# Reshaping an antibody Fv against a bacterial nitroreductase

The binder sits on a surface built from two helical stretches joined by a short loop. The chemistry is mixed: acidic and basic side chains on the helices lie beside small and greasy ones, and the loop is apolar. The target is an oxygen-insensitive NAD(P)H nitroreductase from Bacteroidota, and the binder is an antibody Fv with a heavy (VH) and a light (VL) variable domain.

Target sequence: MNFLDLAKRRYATKKYDATKKISAAQIEELKAIIRLSPSSINSQPWKFTFVTNEKVKAKLAAQSYTNENSINDVGLVVVFSVMEDIEHFEARNISILPEGWIKGFYEPLVRARGEQATKSWMENQVYLSLGYFLSACISLGLDATPMEGIDRQAYKAILGQEGYAPLFVVTVGYADHTDTAHPTVSPKTRFELEEIIESI

Starting design, VH and VL: VH: QVQLQQSGAELVKPGASVKISCKASGVTFKYGSINWVKQRPGKGLEWIGQIAPEFGITNYNGKFKGKATLTADKSSSTAYMQLSSLSSEDSAVYFCARIDFRKLEVRMTYWGQGTSVTVSS VL: DIQMTQTTSSLSASLGDRVTISCRASQDIYDFLNWYQQKPDGTVKLLIYYADNLQSGVPSRFSGSGSGTDYSLTISNLEQEDIATYFCQQTYDLPKTFGGGTKLEIK

Folding the sequences together gives this model.
Amino acid sequence: MNFLDLAKRRYATKKYDATKKISAAQIEELKAIIRLSPSSINSQPWKFTFVTNEKVKAKLAAQSYTNENSINDVGLVVVFSVMEDIEHFEARNISILPEGWIKGFYEPLVRARGEQATKSWMENQVYLSLGYFLSACISLGLDATPMEGIDRQAYKAILGQEGYAPLFVVTVGYADHTDTAHPTVSPKTRFELEEIIESI
Amino acid sequence: QVQLQQSGAELVKPGASVKISCKASGVTFKYGSINWVKQRPGKGLEWIGQIAPEFGITNYNGKFKGKATLTADKSSSTAYMQLSSLSSEDSAVYFCARIDFRKLEVRMTYWGQGTSVTVSS
Amino acid sequence: DIQMTQTTSSLSASLGDRVTISCRASQDIYDFLNWYQQKPDGTVKLLIYYADNLQSGVPSRFSGSGSGTDYSLTISNLEQEDIATYFCQQTYDLPKTFGGGTKLEIK
């Protein structure tokens, strides 16, 4: 199946079949794939927390507003987090890069814009990995939905995660055949090609 | 005062391994890396690699992958370099040098005194 | 790997002279070049970083210049303590690489 066909098939799954779970082999493949996610200057300011433990998933689900059922029903959720402290990020991740990347790109084009702009740029890298991960999921025949509707502070406390801030969670499983969000029931809608794409 | 004190000279046989140390005083390993540099007799300097001990992160010059292994003990502020499968080409003086990452500096400001390794029968 | 070439391996000069040591990179390194001094006893210290910045505690008779692929270290008013070998180093890309060194002797 080519990627255009996969792009047409994947959707923001709203109802999962709780009787079908992602396999251990598929989980290990997703871990290997997400490690290869691209980032600007290979900065990698991320942590990915793969959660299969049912007690932990239930605690996360309770802190996920309207997303509770999806989280409880899937076999895997992945919490995407960003490094909190810029100085730690710089020491751990940036300092080992070529000086030309540090002084030619990071300092003048990222860090010089200030702390808030730097943190936003780091979060952009985590969102880049999300696009990569969603593509990997559908390529493995898995249904996945990214969800920003979470209590980030509660997620951080539940995970016991130091130095990282949760941004969103992704449910990974198999769509229920009765899901009314499925494209055969609710067609995907997008702006027309001409509205968002130009060639020069 | 920042000082890097290296272990003493080593006389070793071909095929053996050696581990040399670099103890930092007057500064912690936090916010810095320890770099290792090789100097063969009458030759220039070669960068072997670095370790950022706070995180256990290493970079190696590809020429030294499999030859050198960098480690550190944060509690003693000591970095180590192990050289394996020694041959006469490994006979050299080995320096450690510190880079302070604060303000994203990448220059080797503080150097150890050097450790002579002689590989002989 | 970026190769750093110091064509002159040794140099003799008199006290009080102005001495220039050259270093050439195999590609543009955008001023990411350092100079180090190794005394006869083997001790090494940083002199110049980012092509022309003087390291703290280094005498002002030392200066760096250059751009692109061609860089120089200049020692004005040469003193006895300047007997040493001088190495350039690029940090633009990994692995970090050094020049072969220029040994300075005083007549």
């Amino acid at each position: 199946m080519n990627f255009l066909d996969l792009a047409k098939r994947r959707y923001a799954t709203k109802k999962y079949d709780a009787t079908k779970k992602i396999s251990a082999a598929q989980i290990e493949e997703l871990k290997a794939i997400i490690r290869l996610s691209p980032s600007s200057i290979n900065s990698q300011p991320w942590k990915f927390t793969f959660v299969t433990n049912e007690k932990v998933k239930a605690k996360l689900a309770a802190q996920s507003y309207t997303n509770e059922n999806s989280i409880n029903d899937v076999g895997l959720v992945v919490v995407f987090s960003v490094m909190e402290d810029i100085e730690h990020f710089e020491a751990r991740n940036i300092s080992i890069l070529p000086e030309g990347w540090i002084k030619g790109f990071y300092e003048p084009l990222v860090r010089a814009r200030g702390e808030q702009a730097t943190k936003s740029w780091m979060e952009n890298q985590v969102y880049l990995s999300l696009g990569y991960f969603l593509s990997a999921c559908i390529s493995l025949g898995l249904d996945a939905t990214p969800m920003e509707g979470i209590d980030r502070q509660a997620y951080k406390a539940i995970l016991g995660q130091e130095g990282y801030a949760p941004l969103f969670v992704v449910t990974v499983g198999y769509a229920d055949h009765t899901d009314t969000a499925h494209p055969t029931v609710s067609p995907k809608t997008r702006f027309e090609l001409e509205e968002i794409i130009e060639s020069i | 005062q920042v000082q890097l004190q290296q272990s003493g000279a080593e006389l070793v046989k071909p095929g053996a391994s050696v581990k040399i140390s670099c103890k930092a005083s007057g500064v912690t390993f936090k916010y810095g890396s320890i770099n290792w540099v090789k100097q063969r007799p009458g030759k220039g300097l070669e960068w072997i690699g670095q370790i950022a001990p706070e995180f256990g992160i290493t970079n190696y010059n590809g020429k030294f992958k499999g030859k050198a292994t960098l480690t550190a003990d944060k509690s003693s502020s000591t970095a180590y370099m192990q050289l394996s499968s020694l041959s006469s080409e490994d006979s050299a003086v080995y320096f450690c040098a510190r880079i302070d990452f604060r303000k994203l500096e990448v220059r080797m400001t503080y150097w150890g005194q050097g450790t002579s390794v002689t590989v002989s029968s | 790997d970026i190769q750093m070439t110091q064509t002159t391996s040794s140099l003799s000069a008199s006290l009080g002279d102005r001495v220039t040591i050259s270093c050439r990179a195999s590609q543009d390194i955008y001023d990411f070049l350092n100079w180090y001094q190794q005394k006869p006893d083997g001790t090494v210290k940083l002199l110049i970083y980012y092509a022309d910045n003087l390291q703290s505690g280094v005498p002002s008779r030392f200066s760096g210049s250059g751009s692109g692929t061609d860089y120089s270290l200049t020692i004005s008013n040469l003193e006895q303590e300047d007997i040493a070998t001088y190495f350039c180093q690029q940090t633009y890309d990994l692995p970090k690489t050094f020049g072969g060194g220029t040994k300075l002797e005083i007549k």

Numbering runs sequentially along each chain and follows no antibody scheme. All structures here are predicted by computer, and every outcome is computed from the modelled interface; nothing is measured.

In the starting model, VH Leu104 reaches target Glu90, Ile94, Ile102, Tyr106 and Glu107, while VH Phe55 and Ile57 cover the area around target Arg92. VL Thr91 and Tyr92 hydrogen-bond through their backbones to target Glu99 and Gly100. Each trial below is compared with the baseline, the best design so far.

## Trial 1: VH Leu104 to Ser

The affinity of the Leu104 to Ser variant, set against the baseline, is predicted to come out far behind. Leu104, in CDR-H3, packs among target Glu90, Ile94, Ile102, Tyr106 and Glu107, and its backbone hydrogen-bonds to target Lys103. With Ser, the model no longer places the residue reliably. Probably the small, polar side chain cannot replace the greasy contact Leu makes. The baseline is unchanged.

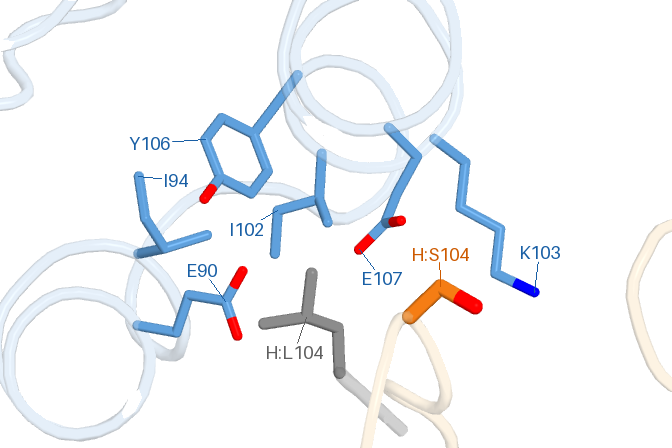
VH Leu104 to Ser, with the old side chain in gray, the new one in orange and target residues Glu90, Ile94, Ile102, Lys103, Tyr106 and Glu107 in blue. In every panel, a dashed line is a polar contact in that particular model; the text goes by what most predictions agree on, which may be fewer bonds.

## Trial 2: VL Thr91 to Trp

If VL undergoes Thr91 to Trp, its complex with the target is predicted to form far less readily. Thr91, in CDR-L3, packs against target Glu99 and hydrogen-bonds to it twice, once backbone to backbone. No trustworthy position emerges for Trp. A likely reason is size: the large ring system may not fit where a small residue sat. The baseline stays.

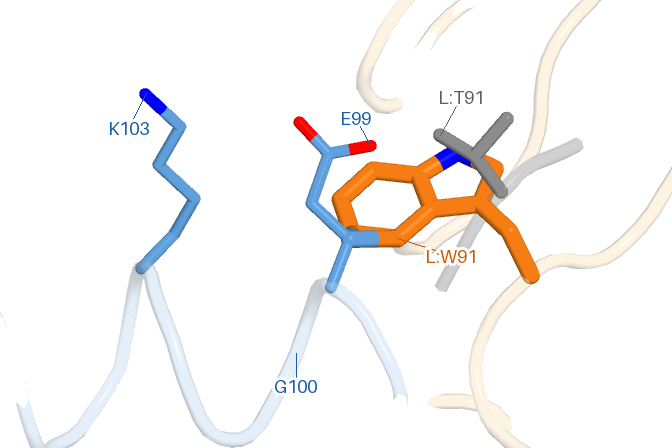
VL Thr91 to Trp, shown with target Glu99, Gly100 and Lys103.

## Trial 3: VH Val106 to Thr

The modelled interface for Val106 to Thr is likely worse than that of the baseline. Val106, in CDR-H3, packs against target Glu99, and the placement of Thr is too uncertain to read. The two side chains are close in size, and the contacts do not explain the drop. Val106 is kept.

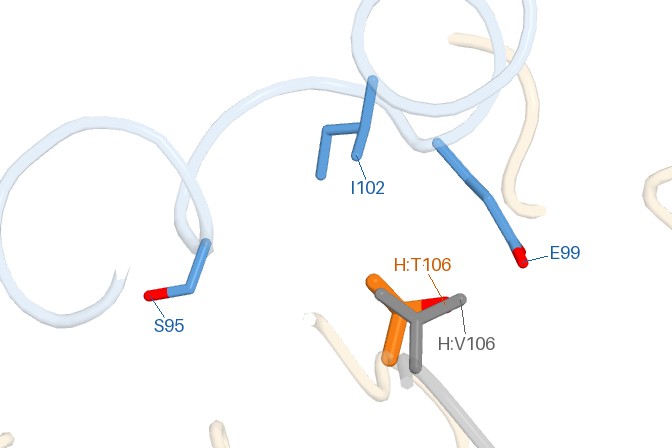
VH Val106 to Thr, shown with target Ser95, Glu99 and Ile102.

## Trial 4: VH Phe55 to Tyr, Lys103 to Tyr and Val106 to His, with VL Thr91 to Asn

Together, these four mutations are predicted to make binding much weaker. In the baseline, VH Phe55 covers target His88, Ala91 and Arg92, VH Val106 and VL Thr91 both meet target Glu99, and VH Lys103 only grazes target Lys103 and Glu107. None of the four replacements settles into a dependable position. Since they were changed at once, the loss cannot be pinned on any one. None is carried forward.

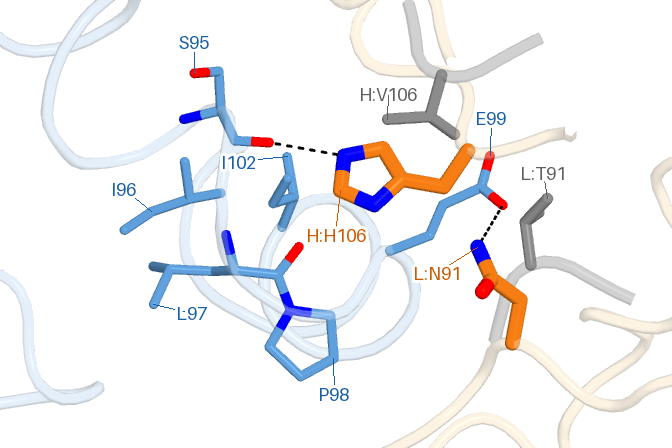
VH Val106 to His and VL Thr91 to Asn, shown with target Ser95, Ile96, Leu97, Pro98, Glu99 and Ile102.

## Trial 5: VL Leu94 to Ser

The affinity of the Leu94 to Ser variant, set against the baseline, is predicted to come out far behind. Leu94, in CDR-L3, rests on target Pro98 in the loop. The model gives no reliable location for Ser. The plainest inference is that a small polar side chain offers too little to an apolar proline. Leu94 stays.

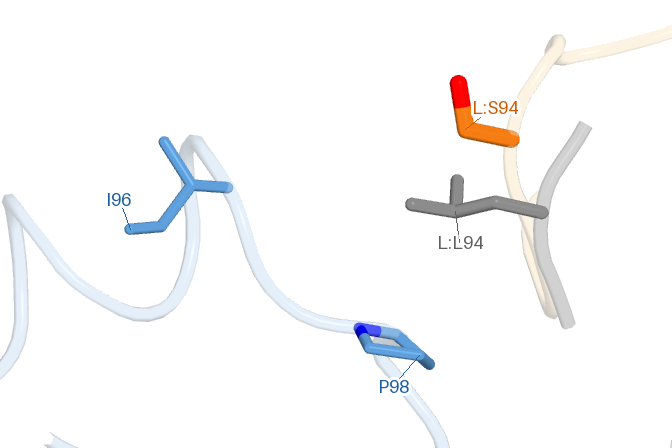
VL Leu94 to Ser, shown with target Ile96 and Pro98.

## Trial 6: VL Thr91 to Ser

If VL undergoes Thr91 to Ser, its complex with the target is predicted to form about as readily. Ser keeps everything Thr91 had at target Glu99: the backbone pairing, the further hydrogen bond and the packing. VH Leu104 and Val106 also gain contact with target Ser95. Ser is small and carries a hydroxyl, as Thr does, which probably explains the near-equivalence. With no clear gain, Thr91 remains in the baseline.

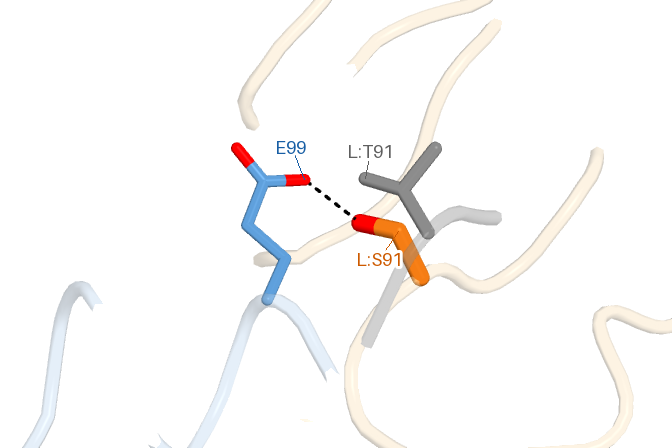
VL Thr91 to Ser, shown with target Glu99.

## Trial 7: VH Phe101 to Val

The modelled interface for Phe101 to Val is likely far better than that of the baseline. Phe101, in CDR-H3, packs on target Ala91 and Ser95, and Val touches the same two residues. The one new contact is nearby, where VH Leu104 now also reaches target Ser95. Perhaps the smaller side chain suits these small target residues and leaves Leu104 more room, though so modest a change in contacts hardly accounts for so large an effect. Val101 enters the baseline.

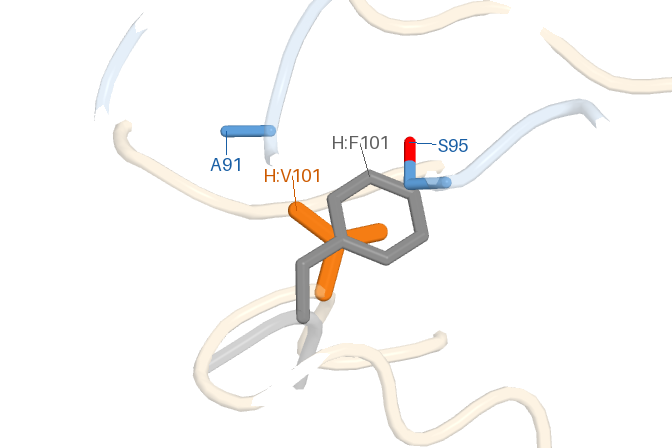
VH Phe101 to Val, shown with target Ala91 and Ser95.

## Trial 8: VH Phe55 to Met, Ile57 to Tyr and Lys103 to Arg, with VL Asp93 to Ser

Made together, these four mutations are predicted to leave binding much weaker. VH Phe55 covers target His88, Ala91 and Arg92, and VH Ile57 packs on target Arg92 and Ile96. VH Lys103 and VL Asp93 have only marginal contact, the latter with target Pro98. The model is unsure of all four new side chains, so neither the cause nor the culprit can be read from it. The baseline, with Val101, stands.

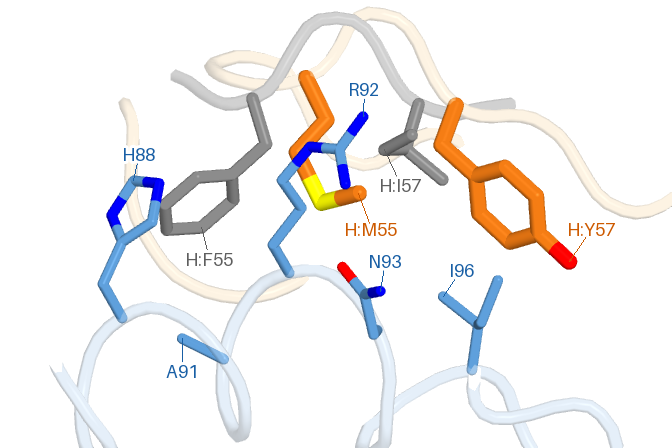
VH Phe55 to Met and Ile57 to Tyr, with the variant laid onto the earlier design's pose and target His88, Ala91, Arg92, Asn93 and Ile96 shown.

## Trial 9: VH Ala52 to Leu and Val106 to Ser, with VL Asp31 to Asn and Asn53 to Lys

The affinity of this four-mutation variant, set against the baseline, is predicted to come out ahead. In CDR-H2, Ala52 has no steady contact, whereas Leu52 packs on target Ile96, a sensible match of greasy side chains. VH Ser106 still touches target Glu99, as Val106 did. VL positions 31 and 53 make no steady contact before or after. Leu52 is the most visible change, but the gain belongs to the set. All four mutations join the baseline.

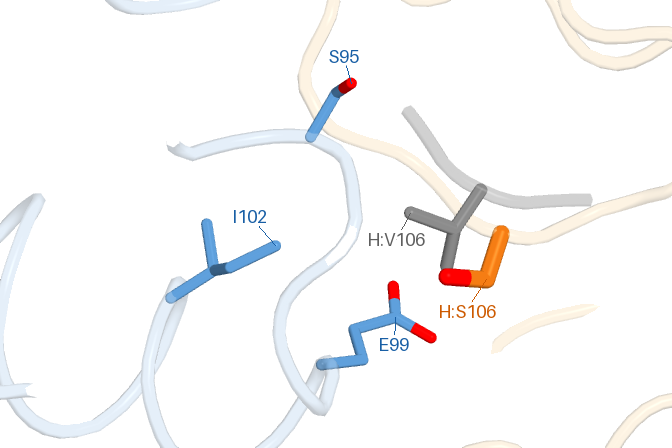
VH Val106 to Ser, shown with target Ser95, Glu99 and Ile102.

## Trial 10: VH Leu104 to Ile

If VH undergoes Leu104 to Ile, its complex with the target is predicted to form far less readily. Leu104 now packs on target Glu90, Ile94, Ser95, Ile102 and Tyr106, with its backbone bonded to target Lys103. Ile cannot be placed with any certainty. It is as greasy as Leu and the same size, so the difference presumably lies in where the side chain branches. Leu104 is retained.

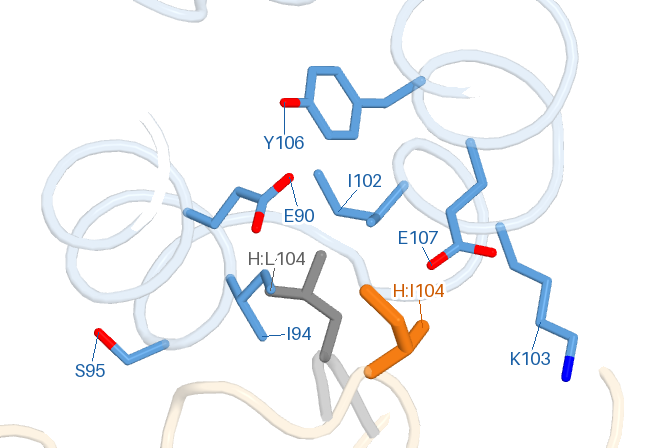
VH Leu104 to Ile, shown with target Glu90, Ile94, Ser95, Ile102, Lys103, Tyr106 and Glu107.

## Trial 11: VL Phe32 to Ile

The modelled interface for Phe32 to Ile is likely better than that of the baseline. Phe32, in CDR-L1, packs on target Glu99, Gly100 and Lys103; Ile keeps the first and last but gives up Gly100. Meanwhile, the backbones of VH Ser106 and VL Tyr92 each gain a hydrogen bond to target Glu99. The smaller side chain may let the loops settle closer to that residue. Ile32 joins the baseline.

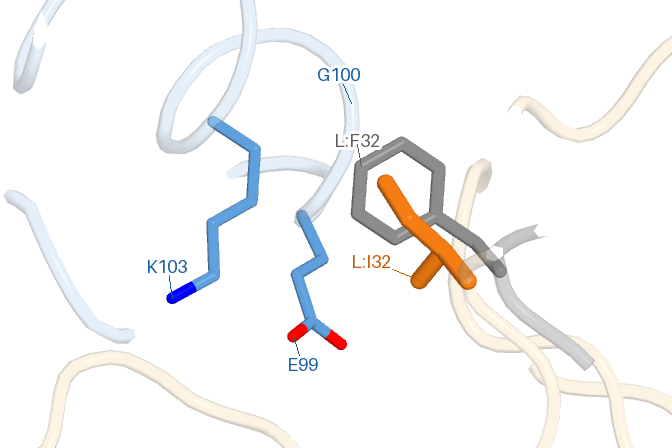
VL Phe32 to Ile, shown with target Glu99, Gly100 and Lys103.

## Trial 12: VH Leu52 to Arg, Asn59 to Ile, Leu104 to Met and Ser106 to Val

In combination, these four mutations are predicted to make binding much weaker. Arg52 swaps its packing on target Ile96 for a side-chain hydrogen bond to the backbone of target Ala91, and Ile59 now packs on target Ile96. Met104 retains most of Leu104's contacts, trading target Ser95 for Glu107. Val106 packs on target Glu99 but loses the backbone hydrogen bond there. VH Phe55, VH Ile57 and VL Tyr92 each lose a contact too. The damage is spread out, and no single mutation can be blamed. The baseline holds.

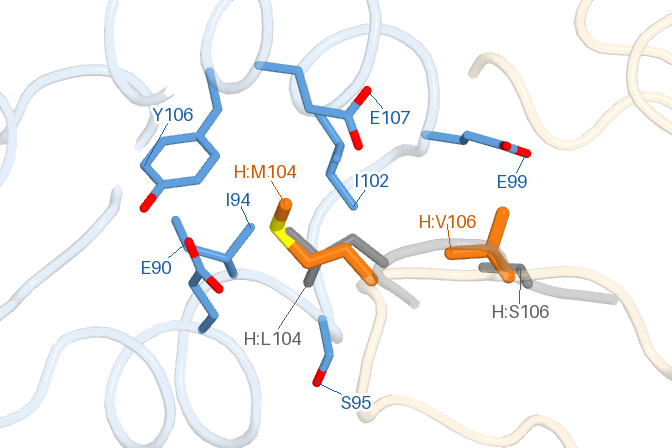
VH Leu104 to Met and Ser106 to Val, shown with target Glu90, Ile94, Ser95, Glu99, Ile102, Tyr106 and Glu107.

## Trial 13: VL Tyr92 to Phe

The affinity of the Tyr92 to Phe variant, set against the baseline, is predicted to come out about even. Phe92 keeps the packing and backbone hydrogen bond at target Gly100 but loses the backbone bond to target Glu99, while VH Leu52 gains contact with target Arg92. The aromatic ring remains, so the hydroxyl is probably not essential. Tyr92 stays.

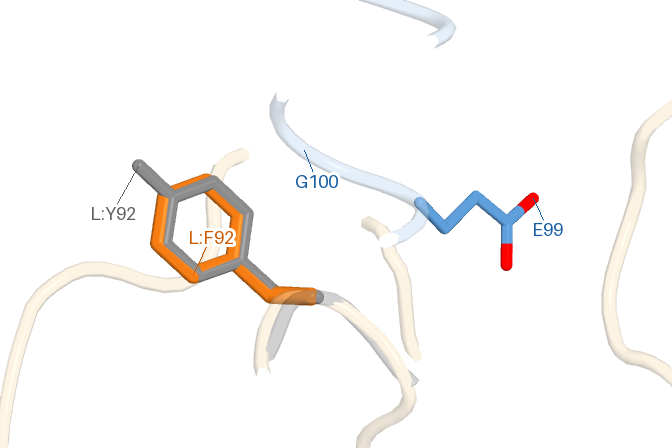
VL Tyr92 to Phe, shown with target Glu99 and Gly100.

## Trial 14: VL Ile32 to Leu

If VL undergoes Ile32 to Leu, its complex with the target is predicted to form about as readily. Both side chains pack on target Glu99 and Lys103, although VL Tyr92 loses its backbone bond to target Glu99. Equal size and greasiness likely make the two interchangeable here. Ile32 stays.

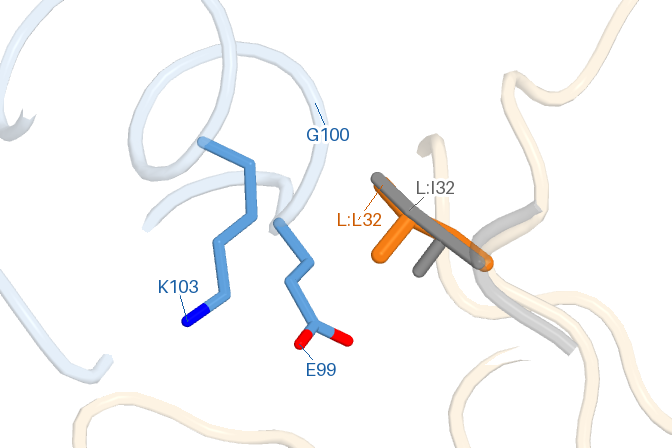
VL Ile32 to Leu, shown with target Glu99, Gly100 and Lys103.

## Trial 15: VH Ser106 to Asp

The modelled interface for Ser106 to Asp is likely about equal to that of the baseline. Putting a negative charge beside target Glu99 looks risky, yet the hydrogen bond to Glu99 comes from the residue's backbone and survives, which may be why the change is tolerated. VL Tyr92 does lose its own bond to Glu99. Ser106 stays.

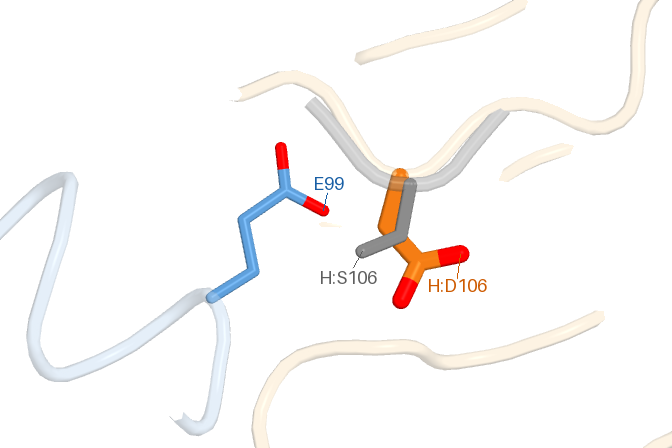
VH Ser106 to Asp, shown with target Glu99.

## Trial 16: VH Phe55 to Asn and Ile57 to Asn, with VL Tyr92 to Phe and Leu94 to Phe

Taken together, these four mutations are predicted to make binding no different, or nearly so. Asn55 gives up most of Phe55's contact, and Asn57 moves from target Arg92 to Ile96. Phe92 keeps its hold on target Gly100, and Phe94 covers Leu97 as well as Pro98. VH Gln50 and Glu54 gain side-chain hydrogen bonds, to the backbone of target Ile96 and to target His88, while VH Leu104 loses target Tyr106. Gains and losses seem to offset one another. The baseline does not move.

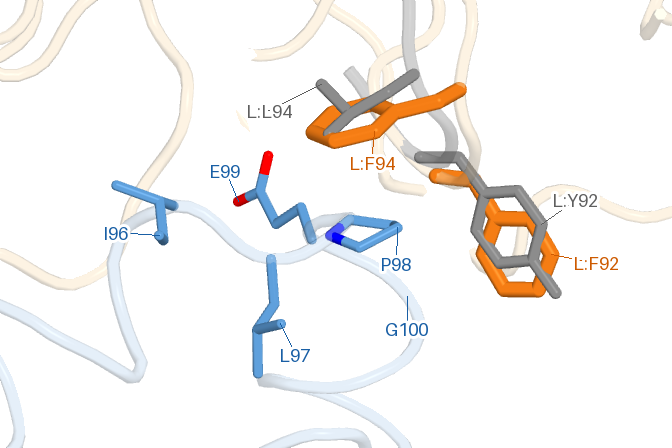
VL Tyr92 to Phe and Leu94 to Phe, shown with target Ile96, Leu97, Pro98, Glu99 and Gly100.

## Trial 17: VH Gln50 to Val

The affinity of the Gln50 to Val variant, set against the baseline, is predicted to come out behind. Gln50, in CDR-H2, only brushes target Ile96, and Val50 only brushes target Ser95. The neighbors shift more: VH Leu52 loses target Ile96, and VH Leu104 loses target Ile94. Other residues pick up new contacts, so the tally alone does not explain the result. Gln50 stays.

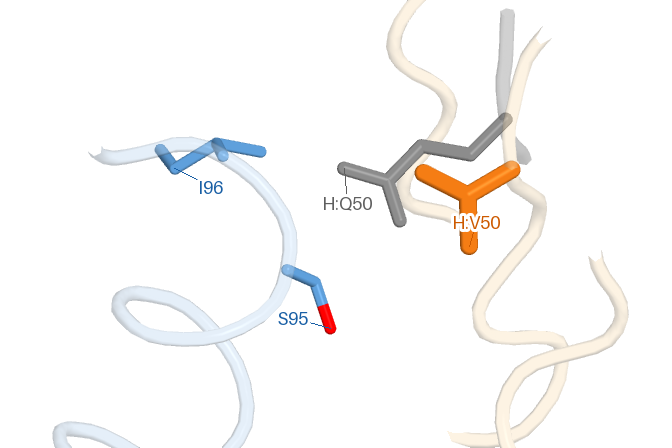
VH Gln50 to Val, shown with target Ser95 and Ile96.

## The best design

The best design overall is the variant from trial 11, predicted to be far better than the start. It carries VH Ala52 to Leu, Phe101 to Val and Val106 to Ser, and VL Asp31 to Asn, Phe32 to Ile and Asn53 to Lys.

Best design, VH and VL: VH: QVQLQQSGAELVKPGASVKISCKASGVTFKYGSINWVKQRPGKGLEWIGQILPEFGITNYNGKFKGKATLTADKSSSTAYMQLSSLSSEDSAVYFCARIDVRKLESRMTYWGQGTSVTVSS VL: DIQMTQTTSSLSASLGDRVTISCRASQDIYNILNWYQQKPDGTVKLLIYYADKLQSGVPSRFSGSGSGTDYSLTISNLEQEDIATYFCQQTYDLPKTFGGGTKLEIK

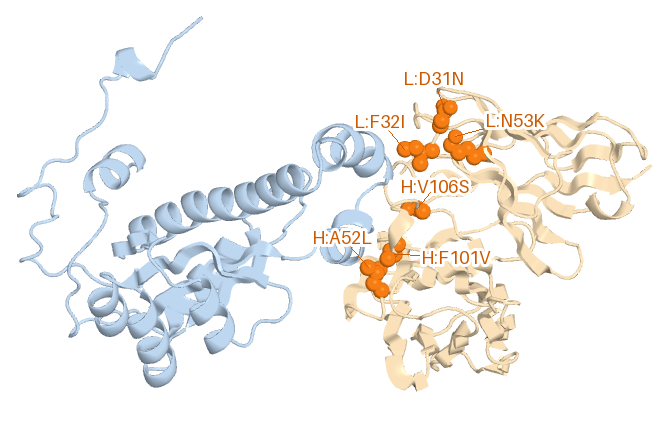
The whole final complex, with the target in pale blue, the binder in pale orange and the side chains that differ from the start as orange spheres.

## What this target wants from a binder

The predictions favor a greasy anchor at VH 104, and specifically Leu: Ser and Ile each fare far worse alone, and Met appears only in a failing set. Beside it, VH 101 favors compact Val over Phe against target Ala91 and Ser95.

Around target Glu99, backbone hydrogen bonds recur. VL 91 favors a small hydroxyl residue, Thr or Ser, and bulky Trp is best avoided. VH 106 accepts Ser or Asp in the improved design; Thr did worse in the original one, for reasons the contacts leave open. VL 32 favors a medium-sized greasy residue, Ile or Leu, over Phe. VL 92 works with either Tyr or Phe.

At the apolar loop, VL 94 should stay greasy: Ser is strongly disfavored, while Phe is tolerated within a set. Leu at VH 52 suits target Ile96, though its benefit was never isolated. VH 50 is better left as Gln than changed to Val.

Some positions remain unsettled. VH 55 and 57 touch target Arg92, yet both accept Asn when other changes accompany it, and their other replacements were tried only in failing sets. The same is true of every change at VH 59, VH 103 and VL 93, so the predictions give no separate verdict on them.